Nanobody design against polysaccharide biosynthesis domain-containing protein

The nanobody covered one face of a helix in polysaccharide biosynthesis domain-containing protein, together with the surface beside it. The helix offered a largely hydrophobic stretch followed by acidic side chains, and a neighbouring loop added more negative charge.

Target sequence: MDPNSLGNDRTIEVSWAMKASDEAEMHYNLITSVDPSQLQLSKEDQLIYTQFRKSFPELDIGNLQEADLKSPSAKENWRKFCRKFDGVIDDFNYGTLLRLDPLIEYAESNTVFATRIQFLAVEIARNKEGLTTKLYQAVKNKRLQNEDINQLSDATKEISVTS

Starting nanobody: QVQLVESGGGLVQAGGSLRLSCAASGSLSSYRHMGWYRQAPGKERELVAAIHIGLNLRYYADSVKGRFTISRDNAKNTVYLQMNSLKPEDTAVYYCAAILRYSDPQYWGQGTQVTVSS

The two are predicted to dock like this:
């Protein structure tokens, strides 16, 4: 018997989707503002990562596909994995958003609905495997480029005042 | 502060269409969502549709899925609600709202009446 036919089409689902979007934006701001190699996303990051790669040794988290989460075989493997964290991770089965490409921001074309434990497993692994650092550096480099433009603008303003 | 001005309401026959507009003045950078709510006589105000400002994501109440579309024009600082296949049950005052978090809206427009006759 498969209880997955209990889809949620109620109005309360919209409220949860909006909450997931707010949390996704907060997560994105965090990983682009702080060196992700130093981040902990939960109290159990190391346990989650160890179990994740034991369960999914070959999953390409740098090019994640919706089928890696939603195909029948993927759903079964994720169900086995997620049960390990019942009572360990609060709200482990709550819906949230997960990016498919770790180098791109959240957007409809780069976002899939996932459980919190799926989010933690993938994003912790992205942090530990150095993928998130690539995004952090790309955003940092854009900020430095913008500062160079602002410094030129300030120099032009200073010359005007002295002339 | 943010000010919201709705327009586009009116009287329409069942099966018809209307497009509501919500022009925002001021900065939206601190808000997470823009939304459309509606209130029929004697009923509580209910969320109809919402769009996330920072992410390109949209949400709809079940009663309007497939019939209504929310969209945003960043250049004009305007949010739209395209309402198709209108039913008498859609009759209400429609309000635009700016939402800091998913809980309660911070700012409301004045509302625009939509009346759907059979």
């Amino acid at each position: 018997m498969d209880p997955n036919s209990l889809g949620n089409d109620r109005t309360i689902e919209v409220s949860w989707a909006m909450k997931a979007s707010d949390e996704a934006e907060m997560h994105y701001n965090l990983i682009t503002s702080v060196d992700p190699s130093q981040l902990q996303l939960s109290k159990e990051d190391q346990l989650i990562y160890t179990q994740f790669r034991k369960s999914f040794p070959e999953l390409d988290i740098g090019n994640l596909q919706e089928a890696d989460l939603k195909s029948p075989s993927a759903k079964e493997n994720w169900r086995k994995f997620c049960r390990k964290f019942d009572g360990v991770i609060d709200d482990f089965n709550y819906g949230t958003l997960l990016r498919l490409d770790p180098l791109i921001e959240y957007a409809e074309s780069n976002t899939v609905f996932a459980t919190r434990i799926q989010f933690l497993a993938v994003e912790i692994a992205r942090n530990k495997e150095g993928l998130t650092t690539k995004l952090y550096q790309a955003v940092k480099n854009k900020r430095l480029q913008n500062e160079d433009i602002n410094q030129l603008s300030d120099a032009t303003k200073e010359i005007s005042v002295t002339s | 502060q943010v000010q919201l001005v709705e327009s586009g309401g009116g009287l329409v026959q069942a099966g018809g269409s209307l497009r509501l507009s919500c022009a925002a003045s001021g900065s939206l950078s601190s808000y997470r969502h823009m939304g459309w709510y509606r209130q029929a006589p004697g009923k509580e105000r209910e969320l109809v549709a919402a769009i996330h400002i920072g992410l390109n994501l949209r949400y709809y109440a079940d009663s309007v899925k497939g019939r209504f579309t929310i969209s945003r024009d960043n250049a004009k600082n305007t949010v739209y609600l395209q309402m198709n296949s209108l039913k008498p049950e859609d009759t209400a005052v429609y309000y635009c709202a700016a939402i800091l978090r998913y809980s309660d809206p911070q700012y409301w427009g004045q509302g625009t009446q939509v009346t759907v006759s059979s």

Every gain or loss described here, like every structure, was a computational estimate rather than a measurement. Numbering is sequential along each chain and follows no antibody scheme. All replacements were made in the binder, each round starting from the incumbent, the best design so far, and being compared with it.

Round 1 made L57→W and R58→A in CDR2, and the predicted outcome was a large gain of affinity. The leucine had rested on target S21 and E108. Tryptophan also reached A17 and L97 and hydrogen-bonded to T111, while alanine gave up a salt bridge to target E108. The binder shifted, and its H33 gained a hydrogen bond to target D22. The broad indole probably filled the space between helix and strands better, although its contribution was not isolated. Both replacements were kept.

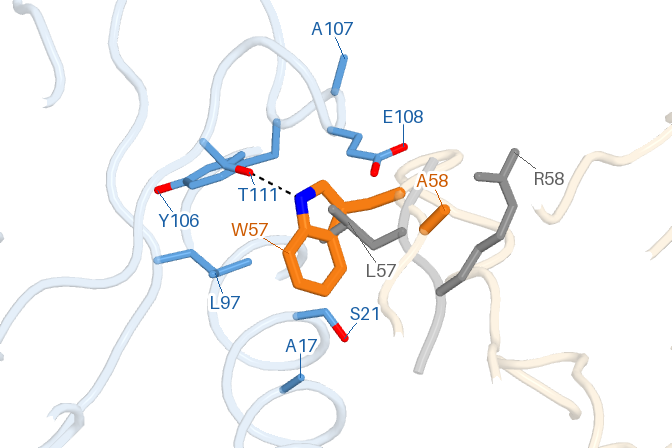
L57→W and R58→A, with old side chains in gray, new ones in orange, and target residues including A17, S21, L97, E108 and T111 in blue. Throughout, dashed lines are the polar contacts of just the one model drawn; a bond that most other predictions lack is treated as absent in the text.

In round 2, R32→I, R101→K, Y102→I and S103→T made for a much worse predicted binder. The variant could not be placed reliably on the target. In the incumbent, R32 had paired with target E25, and Y102 had lain against target M18 and K19, so removing that charge and that ring together may have been costly. The incumbent stayed.

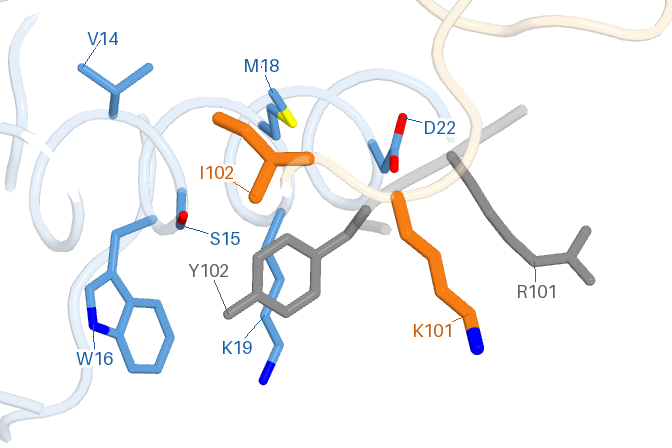
Y102→I and R101→K, laid onto the earlier design's pose near target M18, K19 and D22.

The expected effect of round 3, R32→S, A58→S, Y59→F and Y102→D, was detrimental. Binder position 32 traded its salt bridge with target E25 for a hydrogen bond to D22, and position 58 remained peripheral. Phenylalanine still covered target A17 and M18 in a shifted pose, but aspartate lost the tyrosine's packing on M18 and K19. It also put negative charge near target D22, a plausible further penalty. None was kept.

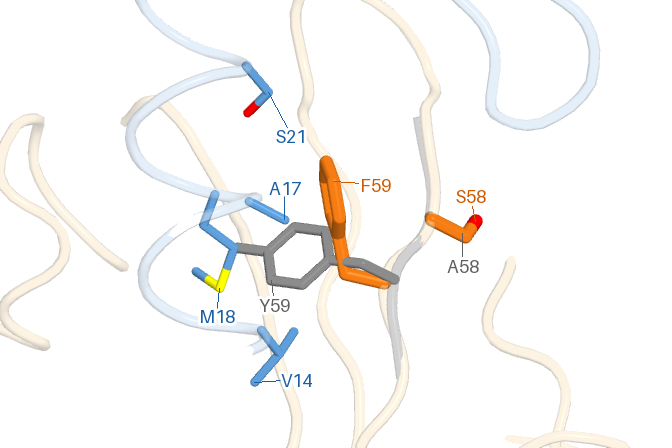
Y59→F and A58→S with target V14, A17, M18 and S21, the old binder laid onto the new pose.

Round 4's replacements, G54→L and Y59→E, severely compromised predicted affinity and were dropped. No dependable binding geometry emerged. The tyrosine had covered target V14, A17 and M18, a nonpolar patch likely to suit a carboxylate poorly, though the loss of glycine's backbone freedom could also have mattered.

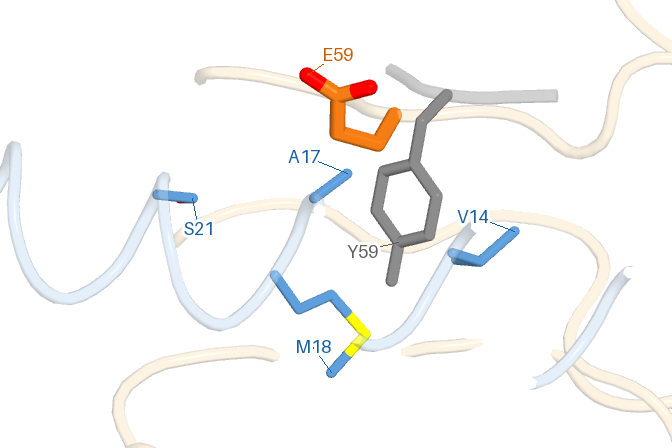
Y59→E beside target V14, A17, M18 and S21.

With G54→S, L55→V, Y59→L and Y102→S in round 5, the modelled interaction was undermined. Binder S54 gained a hydrogen bond to target E25, and binder L59 kept the tyrosine's packing partners. However, the shorter valine no longer reached target S21, and binder S102 lost its hold on target M18, K19 and D22. New contacts from binder N56 to target A107 and E108 apparently did not compensate, and the incumbent stood.

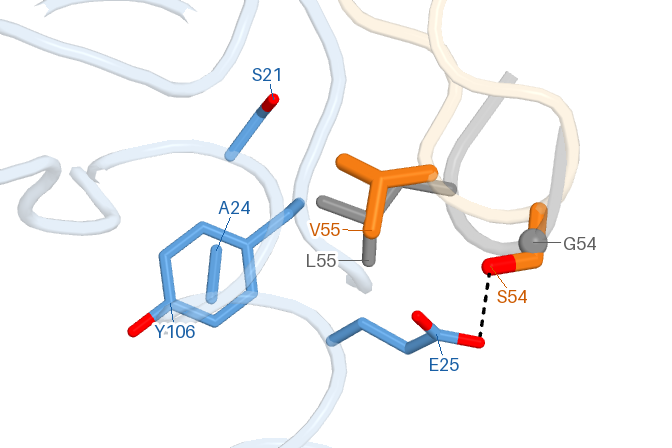
L55→V and G54→S with target S21, A24, E25 and Y106.

Round 6 paired L55→D with Y102→L, and the predicted outcome was a large loss of affinity. The complex was too uncertain to interpret. Binder L55 had nestled against target S21, E25 and Y106, so aspartate would have exchanged hydrophobic packing for a negative charge beside a glutamate. The pair was discarded.

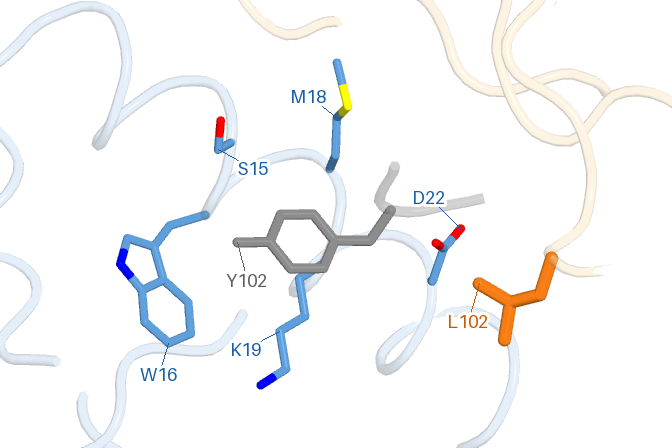
Y102→L, superimposed on the earlier design's pose near target S15, M18, K19 and D22.

In round 7, H52→N and S103→G made for a better predicted binder. Histidine had touched target S21, D22 and E25, with a hydrogen bond to D22. Asparagine instead hydrogen-bonded to both the backbone and the side chain of target S21, suggesting that a compact amide fitted the helix more closely. Binder position 103 only grazed target M18 before and after, while binder D62 gained contact with target T11. This variant became the incumbent.

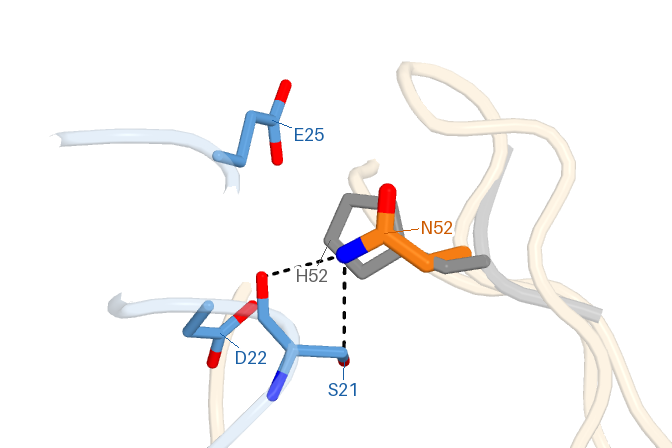
H52→N facing target S21, D22 and E25.

The computed effect of round 8, G54→K and W57→L, was strongly detrimental. Lysine formed a salt bridge with target E105, but leucine retained only target E108 from a tryptophan footprint that had included A17, S21, L97, T111 and F113. The binder moved, and its N52 lost the hydrogen bond to the target S21 backbone. The new charge pair seemed a poor exchange for so much packing, and neither replacement was kept.

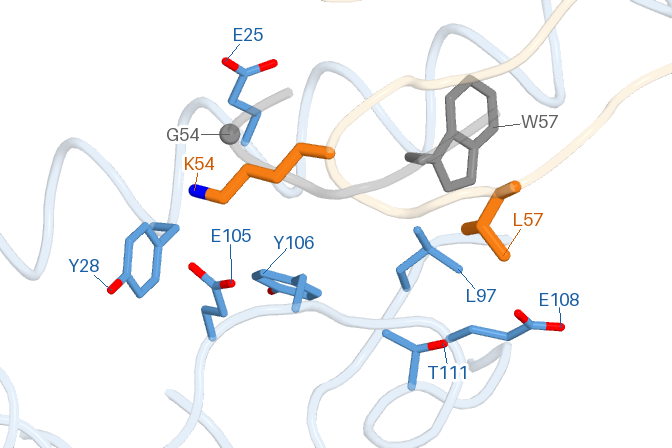
W57→L and G54→K among target E25, L97, E105, E108 and T111.

Round 9's replacements, L55→R and Y59→N, badly compromised expected affinity and were set aside. The variant had no trustworthy pose. The leucine had met target S21, A24, E25 and Y106, and the tyrosine V14, A17 and M18, so strongly polar side chains may have disrupted packing at both sites.

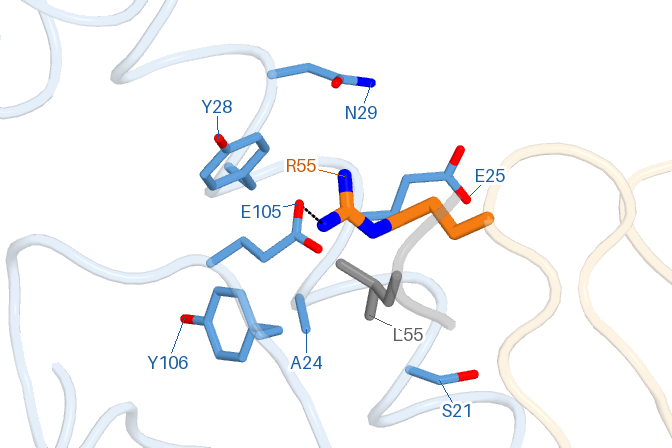
L55→R near target S21, A24, E25 and Y106.

With H33→N, G54→M, Y102→S and G103→H in round 10, the predicted interaction was greatly undermined. Methionine gained packing on target E25, Y28 and N29. However, asparagine lost the histidine's packing on target M18 and hydrogen bond to D22, and neither binder S102 nor H103 made lasting contact. Binder N52 also lost its bond to the target S21 backbone. Gains at the edge apparently could not offset losses at the centre, and the incumbent remained.

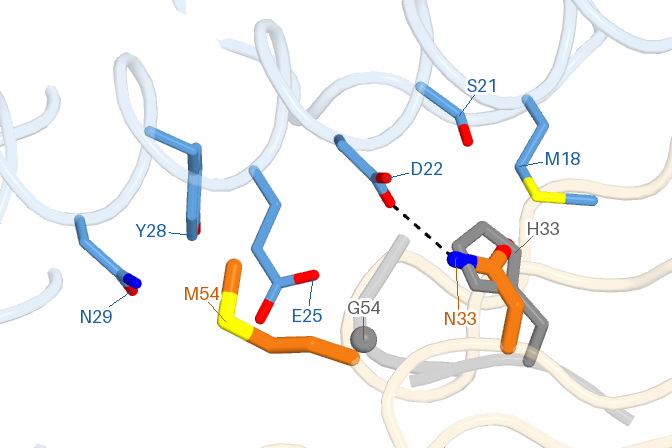
H33→N and G54→M along target M18, S21, D22, E25, Y28 and N29.

Round 11 tried N52→L and A58→T, and the predicted outcome was a steep loss of affinity. No reliable arrangement was found for the variant, which was dropped. Binder A58 had scarcely met target E108, so the likelier cause was leucine's inability to reproduce the asparagine's hydrogen bonds to target S21.

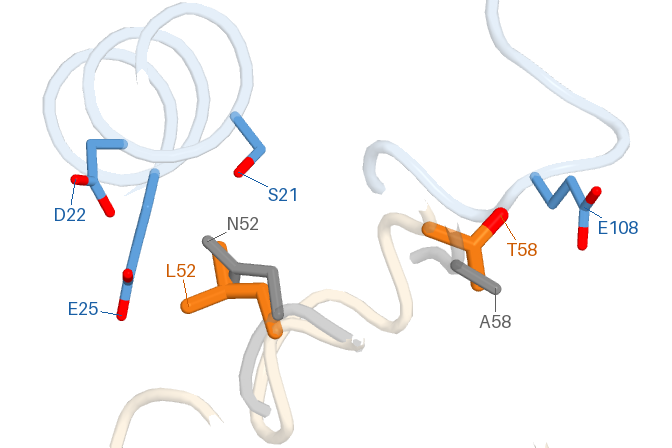
N52→L and A58→T, laid onto the earlier design's pose with target S21, D22, E25 and E108.

In round 12, G54→R, Y59→A, I99→D and P105→R made for a better predicted binder. Arginine lay against target E25 and formed a salt bridge where glycine had hardly touched. Alanine surrendered most of the packing on target V14, A17 and M18, aspartate lost contact with M18, and binder position 105 stayed off the interface.

The pose shifted, bringing binder A50 and W57 onto target M18 and giving binder N52 a hydrogen bond to target D22, while binder Y102 let go of target K19 and D22. The salt bridge and repacking may have outweighed the losses, but no single replacement could be credited. All four were carried forward.

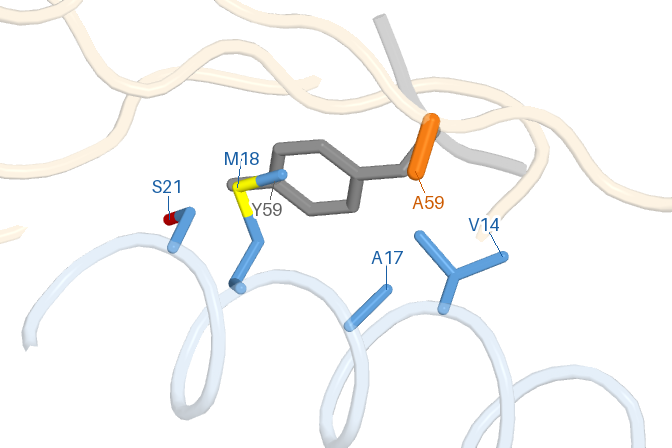
Y59→A opposite target V14, A17, M18 and S21.

The expected effect of round 13, R54→Y and L55→F, was highly detrimental. Both rings reached target Y28, and the new tyrosine hydrogen-bonded to target N29, but the salt bridge to E25 disappeared. Binder N52 also lost its hydrogen bonds to target D22, E25 and the S21 backbone, suggesting that bulkier neighbours disturbed its fit. The incumbent was retained.

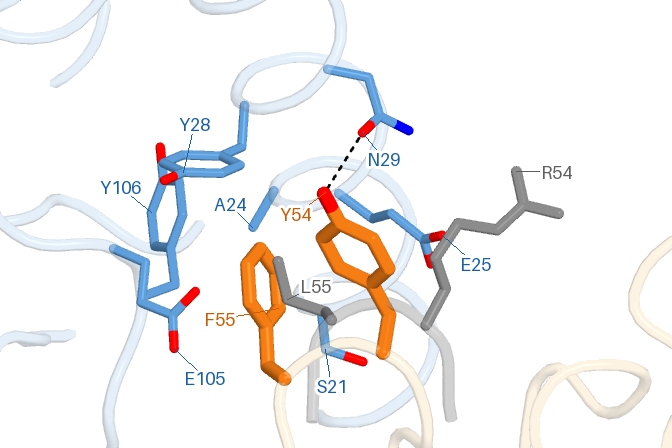
L55→F and R54→Y with target A24, E25, Y28, N29 and Y106.

Round 14's replacements, H33→R and W57→I, sharply compromised modelled affinity. Where histidine had hydrogen-bonded to target D22, arginine made a salt bridge and added hydrogen bonds to S21 and the M18 backbone. Isoleucine, however, held only target L97 and F113, losing the tryptophan's reach to the helix and loop and its hydrogen bond to T111. The binder shifted, and its N52 no longer bonded to target S21. The added polar contacts seemed insufficient, and both replacements were dropped.

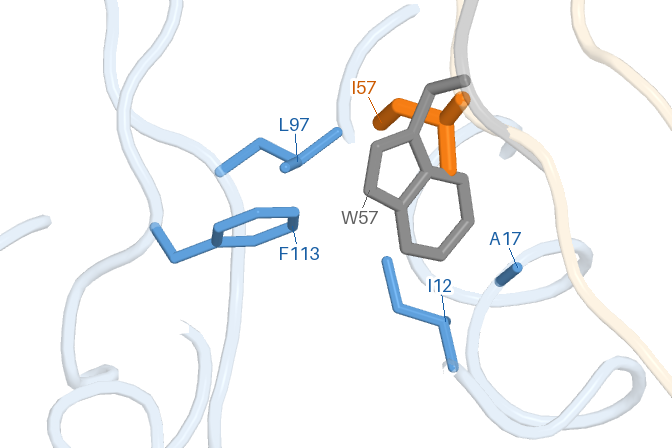
W57→I with target I12, A17, L97 and F113, the old binder laid onto the new pose.

With A50→F, R54→L, W57→G and R101→Y in round 15, the computed interaction was severely undermined. The variant could not be positioned with confidence and was rejected. It lacked the indole and the arginines that had paired with target E25, and it put a large ring where alanine already touched target M18. Any of these could have contributed.

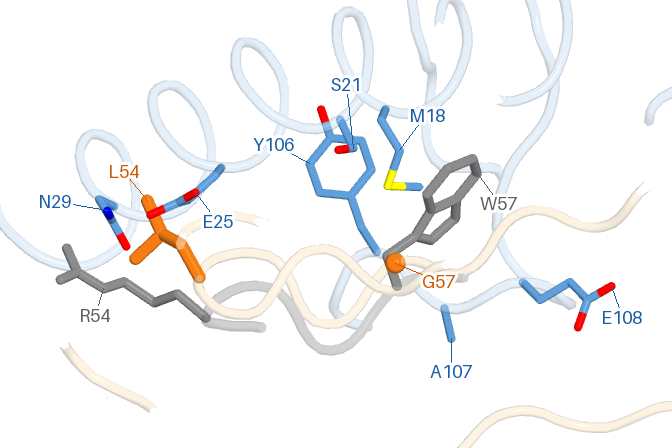
W57→G and R54→L, overlaid on the earlier design's pose near target M18, S21, E25 and Y106.

Round 16 combined A50→H with W57→V, and the predicted outcome was a large loss of affinity. The binding mode was again unresolved. Valine was probably too short to span from target M18 to L97 and F113 as tryptophan had, and histidine may have crowded M18. The incumbent stayed.

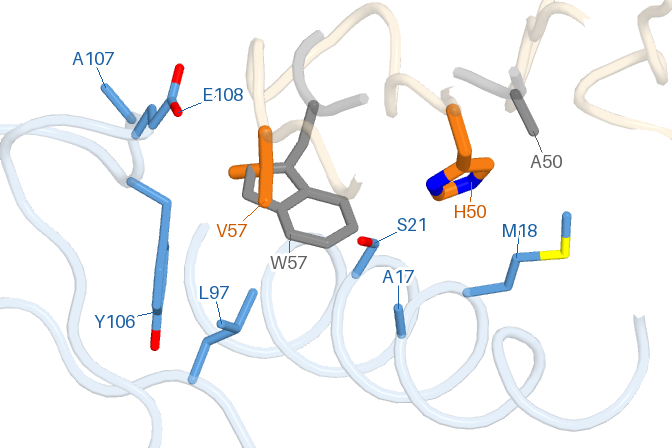
W57→V and A50→H beside target A17, M18, S21 and L97.

In round 17, H33→V and W57→Y made for a far worse predicted binder. Valine kept contact with target M18 but lost the hydrogen bond to D22. Tyrosine, although aromatic, covered only target M18 and L97 and made no bond to T111. Binder N52 lost its bonds to target D22 and the S21 backbone, so both packing and polar fit appeared to suffer. Neither replacement was kept.

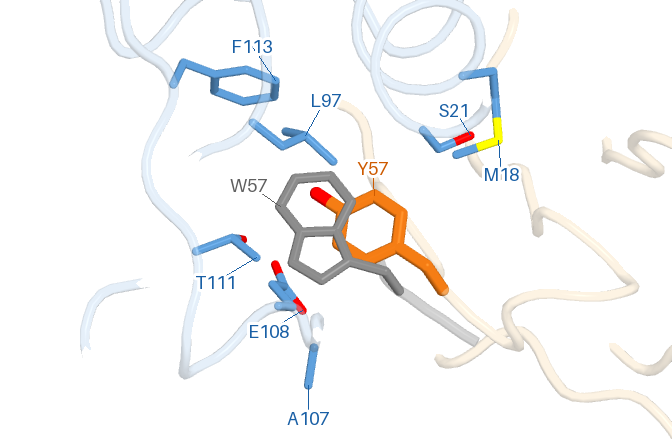
W57→Y among target M18, S21, L97, T111 and F113.

The expected effect of round 18, R32→F, R54→W, L55→G and A59→F, was strongly detrimental. No credible pose was available to explain it. The replacements removed arginines that had faced target D22 and E25, deleted the leucine's packing around A24 and Y106, and restored bulk at binder position 59, where the shifted pose may have left little room. The incumbent stood.

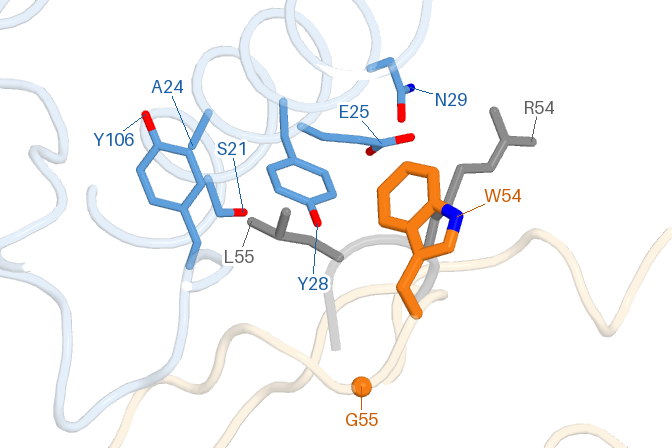
R54→W and L55→G, laid onto the earlier design's pose with target A24, E25, Y28 and Y106.

The best design overall came from round 12 and carried H52→N, G54→R, L57→W, R58→A, Y59→A, I99→D, S103→G and P105→R. Its interface was modelled with confidence, and it was predicted to bind far better than the starting nanobody.

Final nanobody: QVQLVESGGGLVQAGGSLRLSCAASGSLSSYRHMGWYRQAPGKERELVAAINIRLNWAAYADSVKGRFTISRDNAKNTVYLQMNSLKPEDTAVYYCAADLRYGDRQYWGQGTQVTVSS

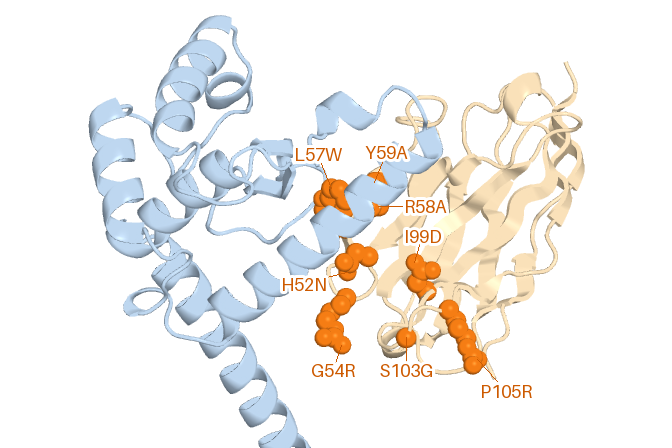
The whole final complex, with the target in pale blue, the binder in pale orange and side chains that differ from the start as orange spheres.

The predictions favored an interface carried mainly by CDR2, although every round changed several residues and individual preferences remained inferences. Binder position 57 suited tryptophan, large enough to join target A17, M18 and S21 to L97, Y106, A107 and F113 while hydrogen-bonding to T111. Binder position 52 suited a small amide bonding to target S21, D22 and E25, and position 55 a leucine against target A24 and Y106. Binder H33 and the small A50 covered target M18, with framework L47 on target V14. The target's acidic D22 was met by binder H33 and R32, and its E25 by binder R54 and R101.

The predictions disfavored variants that shrank binder W57, replaced H33 or L55, enlarged A50 or made position 52 hydrophobic. Variants replacing binder Y102 also fared poorly, though all preceded the shift that loosened its contacts. Binder position 59 accepted alanine alongside other replacements, whereas variants with glutamate or asparagine there did badly. Extra salt bridges or contacts toward target Y28 and N29 did not rescue predicted affinity when the tryptophan's packing or the hydrogen bonding around target S21 and D22 was lost.